Designing an antibody against an EthD domain-containing protein

The target is an EthD domain-containing protein: MESQQLLALTICGYKKSDISEEDYRHYMTKVHAPLVAGLMEKYGFVSWNMTHNTSATRPEMAKLYDPQFANVADYDAIVQIVFKDVDDFVRMKADPHFMKSVTPDHEKFADTKRSKYVTHLREE

The starting antibody Fv, with heavy (HC) and light (LC) chains each numbered sequentially, is: VH: EVQLQQSGGELAKPGASVKMSCKSSGYTFTDYLVHWAKQAAGAGLEWIGYIMLENGYTAYNAAFKGKATLAADKSSSTAYMAAAALTSEDSAVYYCARDDQNDNVYWGQGTTLTVSS VL: DVLMTQAPLTLPVSLGDQASISCRSSQALEDVNGITYLEWYLQKPGQSPALLIYKVSDRASGVPDRFSGSGSGTDFTLKISRVEAEDLGVYYCFQESVDYSTFGGGTKLEIK

A model of the two together, with the target as the first chain:
Amino acid sequence: MESQQLLALTICGYKKSDISEEDYRHYMTKVHAPLVAGLMEKYGFVSWNMTHNTSATRPEMAKLYDPQFANVADYDAIVQIVFKDVDDFVRMKADPHFMKSVTPDHEKFADTKRSKYVTHLREE
Amino acid sequence: EVQLQQSGGELAKPGASVKMSCKSSGYTFTDYLVHWAKQAAGAGLEWIGYIMLENGYTAYNAAFKGKATLAADKSSSTAYMAAAALTSEDSAVYYCARDDQNDNVYWGQGTTLTVSS
Amino acid sequence: DVLMTQAPLTLPVSLGDQASISCRSSQALEDVNGITYLEWYLQKPGQSPALLIYKVSDRASGVPDRFSGSGSGTDFTLKISRVEAEDLGVYYCFQESVDYSTFGGGTKLEIK
Repeated sequence: MESQQLLALTICGYKKSDISEEDYRHYMTKVHAPLVAGLMEKYGFVSWNMTHNTSATRPEMAKLYDPQFANVADYDAIVQIVFKDVDDFVRMKADPHFMKSVTPDHEKFADTKRSKYVTHLREE
Repeated sequence: EVQLQQSGGELAKPGASVKMSCKSSGYTFTDYLVHWAKQAAGAGLEWIGYIMLENGYTAYNAAFKGKATLAADKSSSTAYMAAAALTSEDSAVYYCARDDQNDNVYWGQGTTLTVSS
Repeated sequence: DVLMTQAPLTLPVSLGDQASISCRSSQALEDVNGITYLEWYLQKPGQSPALLIYKVSDRASGVPDRFSGSGSGTDFTLKISRVEAEDLGVYYCFQESVDYSTFGGGTKLEIK
């Protein structure tokens, strides 16, 4: 049995312009994430995490004071999902729960047209 | 308003193939499923399968594997169903249905297939 | 594979009656985060099917409140509190999953 290389999907997201960053964080953590949790288990995803840029954390970048960090990204949130096969994610997108409950929920908190996505190798 | 327009009725001989279409209009969102169903005269609905228009992912009723082939052209918002090796048992009305992410389902008007015996 | 069995096959009623249609699955339907994706459709004579109920109990847009759906696991019910002439036709339940979906055999609602 060959060792399987893990993949990660990184979703770089932006909040809707008409909600506060506090409401955005609350909705994502307390409402949206629980809505998706059953699918993560069903499709055997290895792990996932969520991080937020807030008005409190964005100034911390300036304290690094290093020309290497001059190109600062402006995403409001980053979600990373780790899986063995991209086909599991493709199959999950066709799941009735994803189609009818998860996808419509994105419109309540996210500016989905601005989101950026990358699939990349997870290195140890 | 979303509408599904199915291709016109087909008359086929046994052993032939047919390809029918289902075009979505009035809404350009491509992240949805198109289901296909068969209804023979006087019978109930029988699920054939679905295709996800955006990426071509499919699932089939086992009874239709090898009989039906689903395809999609996302640039024209059109789904297709092909059926091969036709027999008189394939004579039916075939429906497509668009399963919208907003908990709406839109049905086409049906395509009648008649396989002459 | 999940089989969906409807009862009765034919339901004769008088206008104004309450009607109840049963849909039973061969195994418990999947419940994802407390939600089951079971739908009810009405096909009126000469028409395409139209959605009545989704997620077991939610009415589709424009569906009168005399229609209600309930159930869980293997047993699901569609009720019509006061049957009107426009309600006549064939009712189908429909279960969805990522791997396959299944229509019930249908229940014809007709006048006695």

All structures and binding outcomes here are computed predictions, not measurements.

Good or bad for predicted binding: F to Y at HC position 29, which has no steady target contact, with L to Y at HC position 33, which rests on target M99? Very bad. The mutant cannot be placed on the target reliably, so no contacts explain the drop. The starting design remains the reference, the design on which new edits are made.

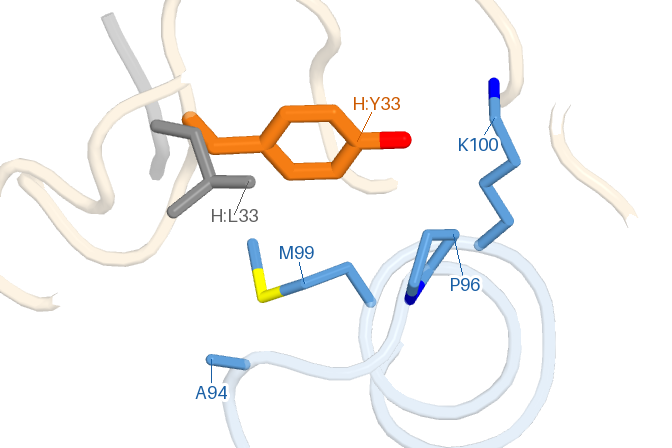
L to Y at HC 33 near target A94, P96, M99 and K100, with the old side chain gray, the new orange and target residues blue. In every panel, a dashed line is a polar contact in that particular model; the text counts only contacts that most of the models share.

HC L33 touches target M99, while LC E96 touches target P96 and salt-bridges target K100. Does L to W at HC position 33, with E to L at LC position 96, tend to improve or spoil modelled binding? It is predicted to improve it, and this mutant becomes the reference. HC W33 hydrogen-bonds to the target A94 backbone and covers target A94, P96, M99 and K100. LC L96 still touches target P96, and target K100 trades its LC salt bridges for one with HC D103. Broader nonpolar contact may help, though neither edit is isolated.

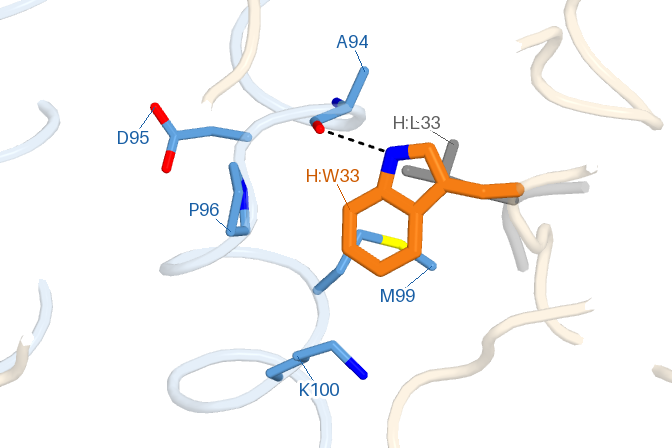
L to W at HC 33, with target A94, D95, P96, M99 and K100.

HC D103 salt-bridges target K100, and HC N104 has no steady contact. Is weaker binding expected from D to N at HC position 103 with N to D at HC position 104? No, better binding is predicted, and both edits join the reference. HC N103 hydrogen-bonds to target K100, while HC D104 finds no partner. Since HC D99 already pairs with that lysine, a neutral neighbor may suffice.

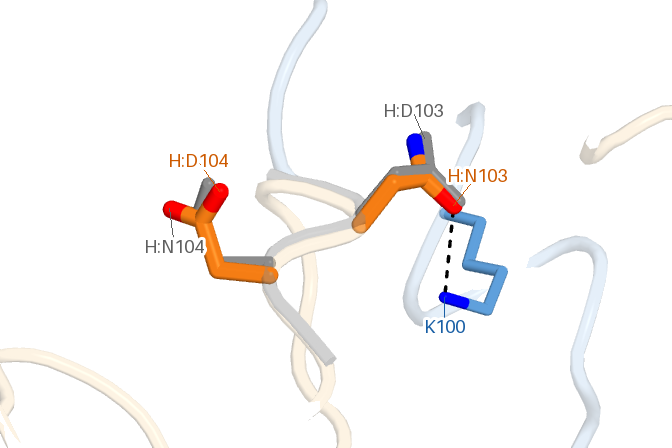
D to N at HC 103 and N to D at HC 104, with target K100.

LC N33 touches target L35 and hydrogen-bonds to target H97 and the P34 backbone; LC Y100 has no lasting contact. Good or bad: N to S at LC position 33 with Y to S at LC position 100? Neither, by prediction, so the reference stays. LC S33 touches target L35 and bonds to its backbone, perhaps making up for the lost bonds.

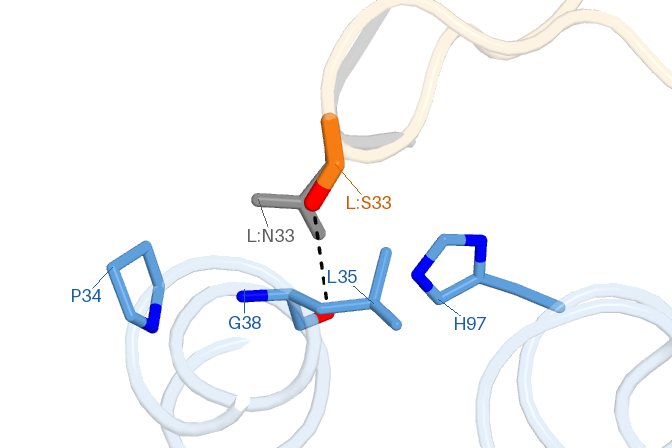
N to S at LC 33, with target P34, L35, G38 and H97.

HC W33 spans target A94, P96, M99 and K100, and LC E30 salt-bridges target K42. Does W to I at HC position 33, with E to D at LC position 30, improve or spoil modelled binding? It is predicted to spoil it. LC D30 keeps the salt bridge, but HC I33 reaches only target M99. Losing the ring and its backbone hydrogen bond is a likely cost.

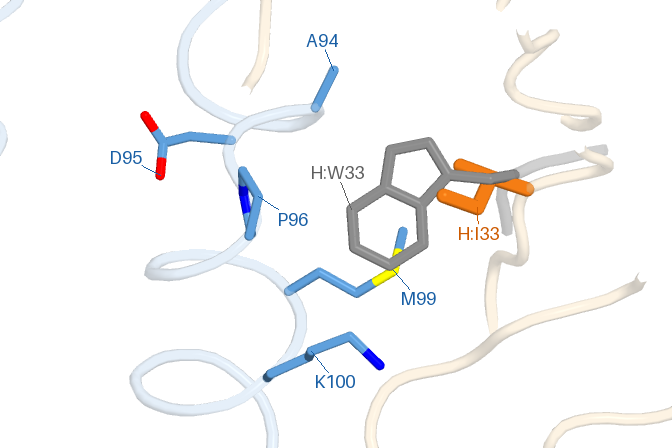
W to I at HC 33, with target A94, D95, P96, M99 and K100.

Would weaker binding be expected from W to Y at HC position 33, which bonds to the target A94 backbone, with E to F at HC position 54, which has no steady contact? No, better binding is expected, and this becomes the reference. HC Y33 keeps that bond and lies against target A94 and M99, while HC N55 regains target V90. A smaller ring that still donates a hydrogen bond may fit well. HC F54 makes no steady contact but could contribute indirectly.

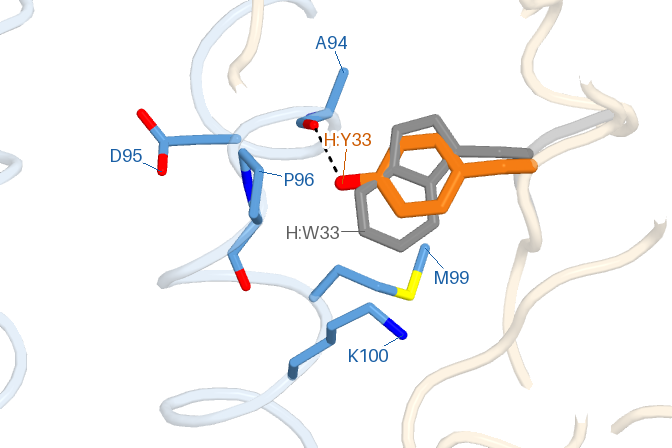
W to Y at HC 33, with target A94, D95, P96, M99 and K100.

HC D31 grazes target M99, and HC M52 lies against target A94 and M99. Good or bad: D to G at HC position 31 with M to D at HC position 52? Very bad for predicted binding. The antibody sits differently, with HC G31 making no steady contact and HC D52 bridging to target K42 near the like-charged target D95. A carboxylate probably suits the original nonpolar patch poorly, and glycine may loosen its loop.

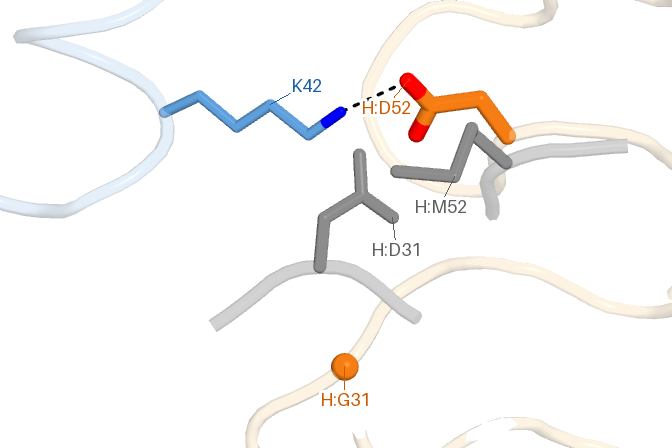
M to D at HC 52 and D to G at HC 31, with target K42 and the old binder laid onto the new pose.

HC Y33 holds target A94 and M99; HC Y57 covers target V90, R91 and A94, hydrogen-bonding to the arginine. Does Y to L at HC position 33, with Y to F at HC position 57, help or harm computed binding? It is predicted to harm it. HC F57 keeps its packing, but HC L33 touches only target M99. Both hydroxyl hydrogen bonds disappear, and either loss could matter.

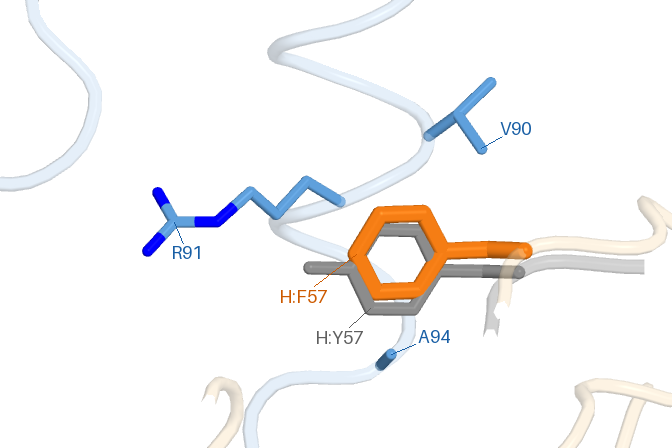
Y to F at HC 57, with target V90, R91 and A94.

HC T30 touches target T103, and LC D99 salt-bridges target R91. Is weaker binding expected from T to P at HC position 30 with D to S at LC position 99? Yes, the mutant is predicted to bind less well than the reference. Neither new residue keeps a contact, HC F29 leaves target T112 and K113, and HC Y57 loses its bond to target R91. Both a missing charge pair and a loop reshaped by proline are plausible causes.

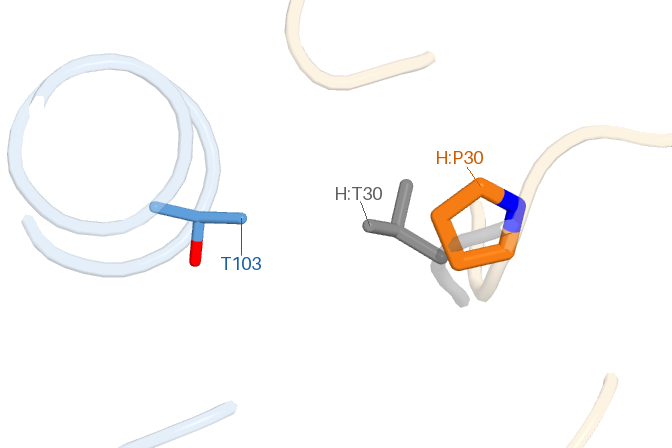
T to P at HC 30, with target T103.

HC Y33 engages target A94 and M99, and HC D100 bonds through its backbone to target K100. Good or bad: Y to S at HC position 33 with D to W at HC position 100? Bad, by prediction. HC S33 only brushes target M99, and HC W100 hardly reaches target M99 and K100. Serine seems too short, and bulk added elsewhere apparently does not replace the ring.

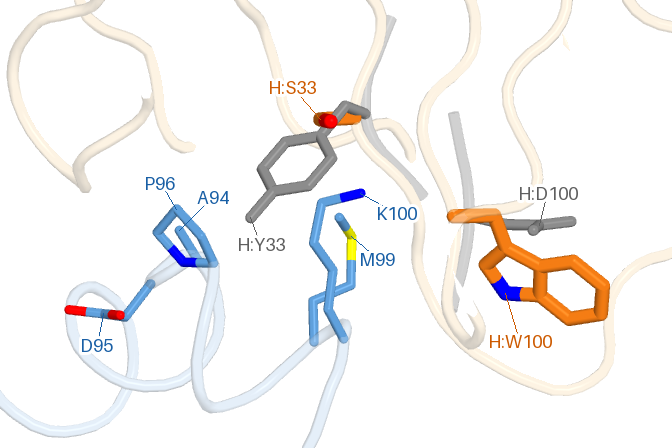
Y to S at HC 33 and D to W at HC 100, with target A94, D95, P96, M99 and K100.

HC F29 rests on target T112 and K113, and HC Y57 hydrogen-bonds to target R91. Does F to Y at HC position 29, with Y to F at HC position 57, improve or spoil modelled binding? It is predicted to do neither, and the reference stands. HC Y29 adds hydrogen bonds to target T112 and K113, while HC F57 keeps its packing without the bond. That bond may be dispensable, or offset by the new ones. Tyrosines at HC 29 and 33 coexist here, so the first mutant's drop seems to depend on the surrounding sequence.

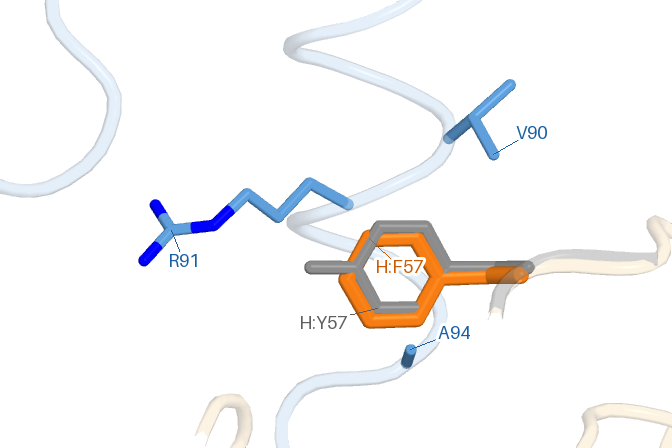
Y to F at HC 57, with target V90, R91 and A94.

HC Y33 and M52 both press against target A94 and M99. Would weaker binding be expected from Y to K at HC position 33 with M to V at HC position 52? Yes, weaker binding is predicted. HC K33 retains the tyrosine's contacts, including the backbone bond, but HC V52 scarcely reaches target A94. Valine's short reach or lysine's charge in a nonpolar spot could be responsible.

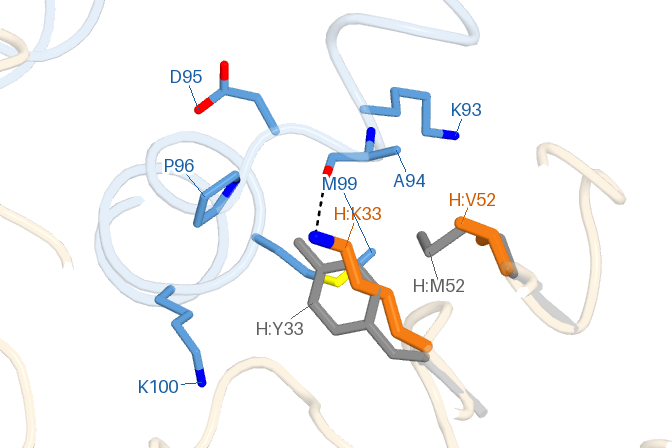
Y to K at HC 33 and M to V at HC 52, with target K93, A94, D95, P96, M99 and K100.

Good or bad: N to D at HC position 55, which touches target V90, with V to I at LC position 32, which touches target H97? Very bad for predicted binding. HC D55 gains a salt bridge to target K93, but LC I32 merely grazes target K42, and hydrogen bonds to target R91 and H97 vanish elsewhere. These modest edits may pull the wider interface out of alignment.

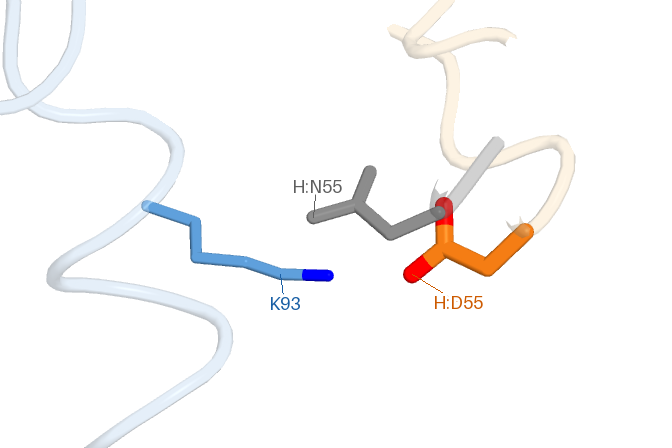
N to D at HC 55, with target K93 and the old binder laid onto the new pose.

HC D31 skims target M99, and HC M52 contacts target A94 and M99. Does D to Y at HC position 31, with M to L at HC position 52, improve or spoil computed binding? It is predicted to spoil it. HC Y31 bonds to the target K93 backbone and touches target M99 and T103. However, HC L52 keeps only target A94, and HC F29 and N55 lose their packing. The new contacts may come at the expense of established ones.

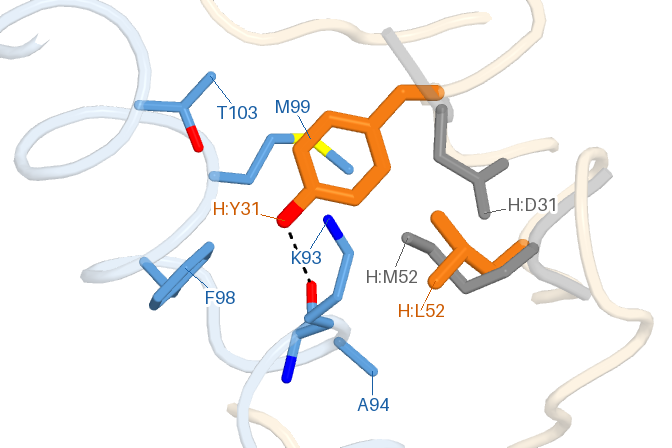
D to Y at HC 31 and M to L at HC 52, with target K93, A94, F98, M99 and T103.

HC N103 hydrogen-bonds to target K100, and LC Y37 to target H97 and S101. Is weaker binding expected from N to D at HC position 103 with Y to L at LC position 37? Yes, weaker binding is predicted. HC D103 restores its salt bridge to target K100. LC L37 still covers target P96, H97 and K100, but its side chain cannot hydrogen-bond. That loss may matter, as may undoing part of an earlier favorable pair of edits.

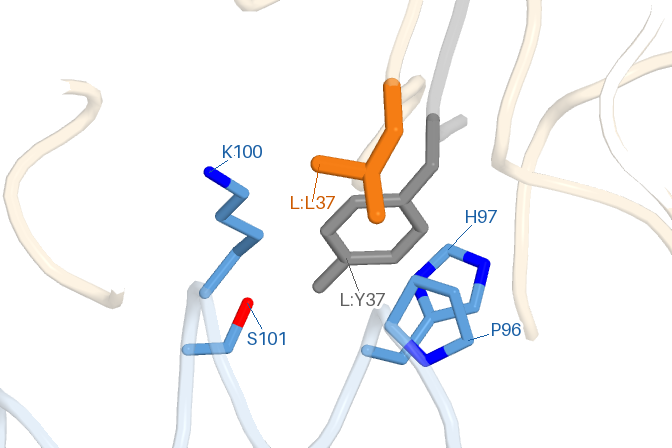
Y to L at LC 37, with target P96, H97, K100 and S101.

HC D31 just reaches target M99, while HC Y33 sits on target A94 and M99. Good or bad: D to N at HC position 31 with Y to R at HC position 33? Bad for predicted binding. HC N31 stays marginal, and HC R33 keeps the bond to the target A94 backbone but loses the packing. This suggests that the hydrogen bond alone is not enough.

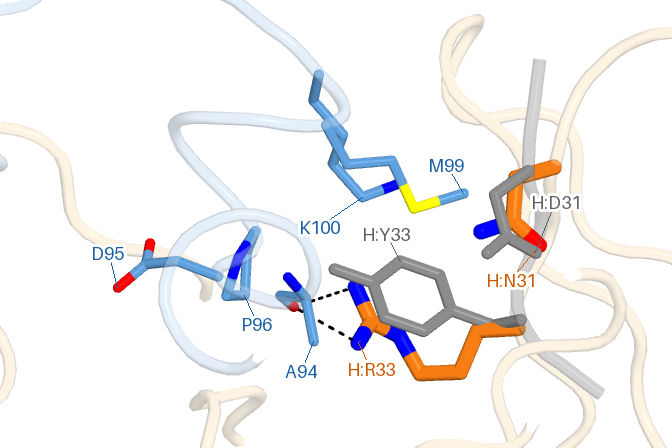
Y to R at HC 33 and D to N at HC 31, with target A94, D95, P96, M99 and K100.

HC D31 brushes target M99, and LC L96 lies against target P96 and K100. Does D to G at HC position 31, with L to D at LC position 96, improve or spoil modelled binding? It is predicted to spoil it severely, leaving no reliable placement from which to read contacts. Aspartate may sit poorly against proline, although the starting design accommodates the longer glutamate there. HC G31 also appears in an earlier large drop, so either edit could be responsible.

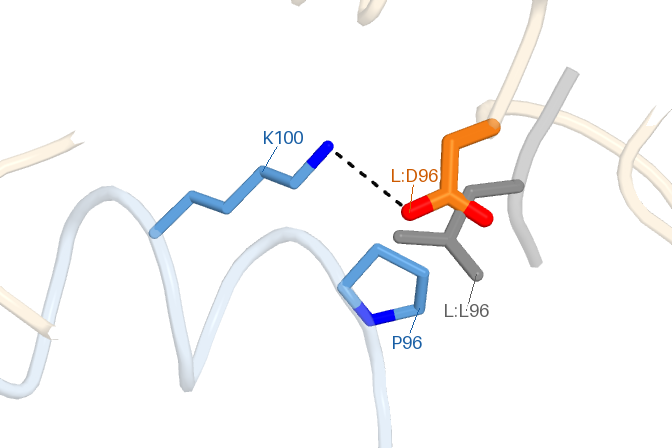
L to D at LC 96, with target P96 and K100.

The best design overall is the sixth mutant, predicted to bind far better than the start. It carries forward HC Y33, F54, N103 and D104, and LC L96: VH: EVQLQQSGGELAKPGASVKMSCKSSGYTFTDYYVHWAKQAAGAGLEWIGYIMLFNGYTAYNAAFKGKATLAADKSSSTAYMAAAALTSEDSAVYYCARDDQNNDVYWGQGTTLTVSS VL: DVLMTQAPLTLPVSLGDQASISCRSSQALEDVNGITYLEWYLQKPGQSPALLIYKVSDRASGVPDRFSGSGSGTDFTLKISRVEAEDLGVYYCFQLSVDYSTFGGGTKLEIK

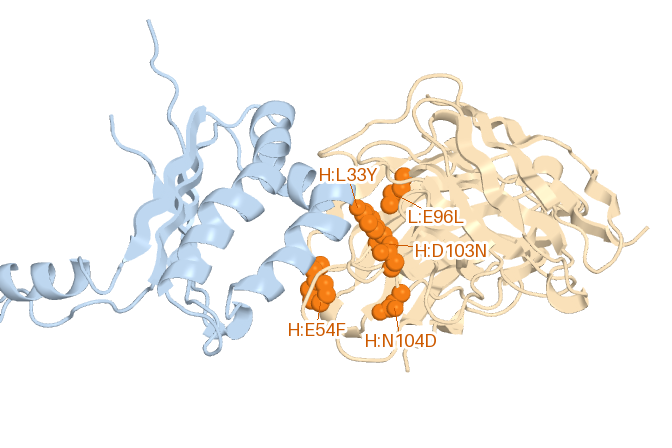
The whole final complex, with the target pale blue, the binder pale orange and side chains that differ from the start as orange spheres.

The predictions favor uncharged packing around target A94, P96 and M99. HC 33 does best with an aromatic hydrogen-bond donor, tyrosine or tryptophan, that reaches the target A94 backbone. It is supported by a long nonpolar methionine at HC 52, aromatic rings at HC 50 and 57, and aliphatic side chains at LC 96 and 98.

Around this patch, they favor matched polar partners: HC D99 and N103 for target K100, LC D99 for target R91, an acid at LC 30 for target K42, and LC Y37 for target H97 and S101. HC F29 and T30 cover target T112, K113 and T103.

With the caution that every edit comes paired with another, the predictions argue against small, aliphatic or positively charged residues at HC 33, shorter side chains at HC 52, proline at HC 30, glycine at HC 31, and aspartate at HC 52, HC 55 or LC 96. They favor preserving the existing packing over gaining a salt bridge at its expense.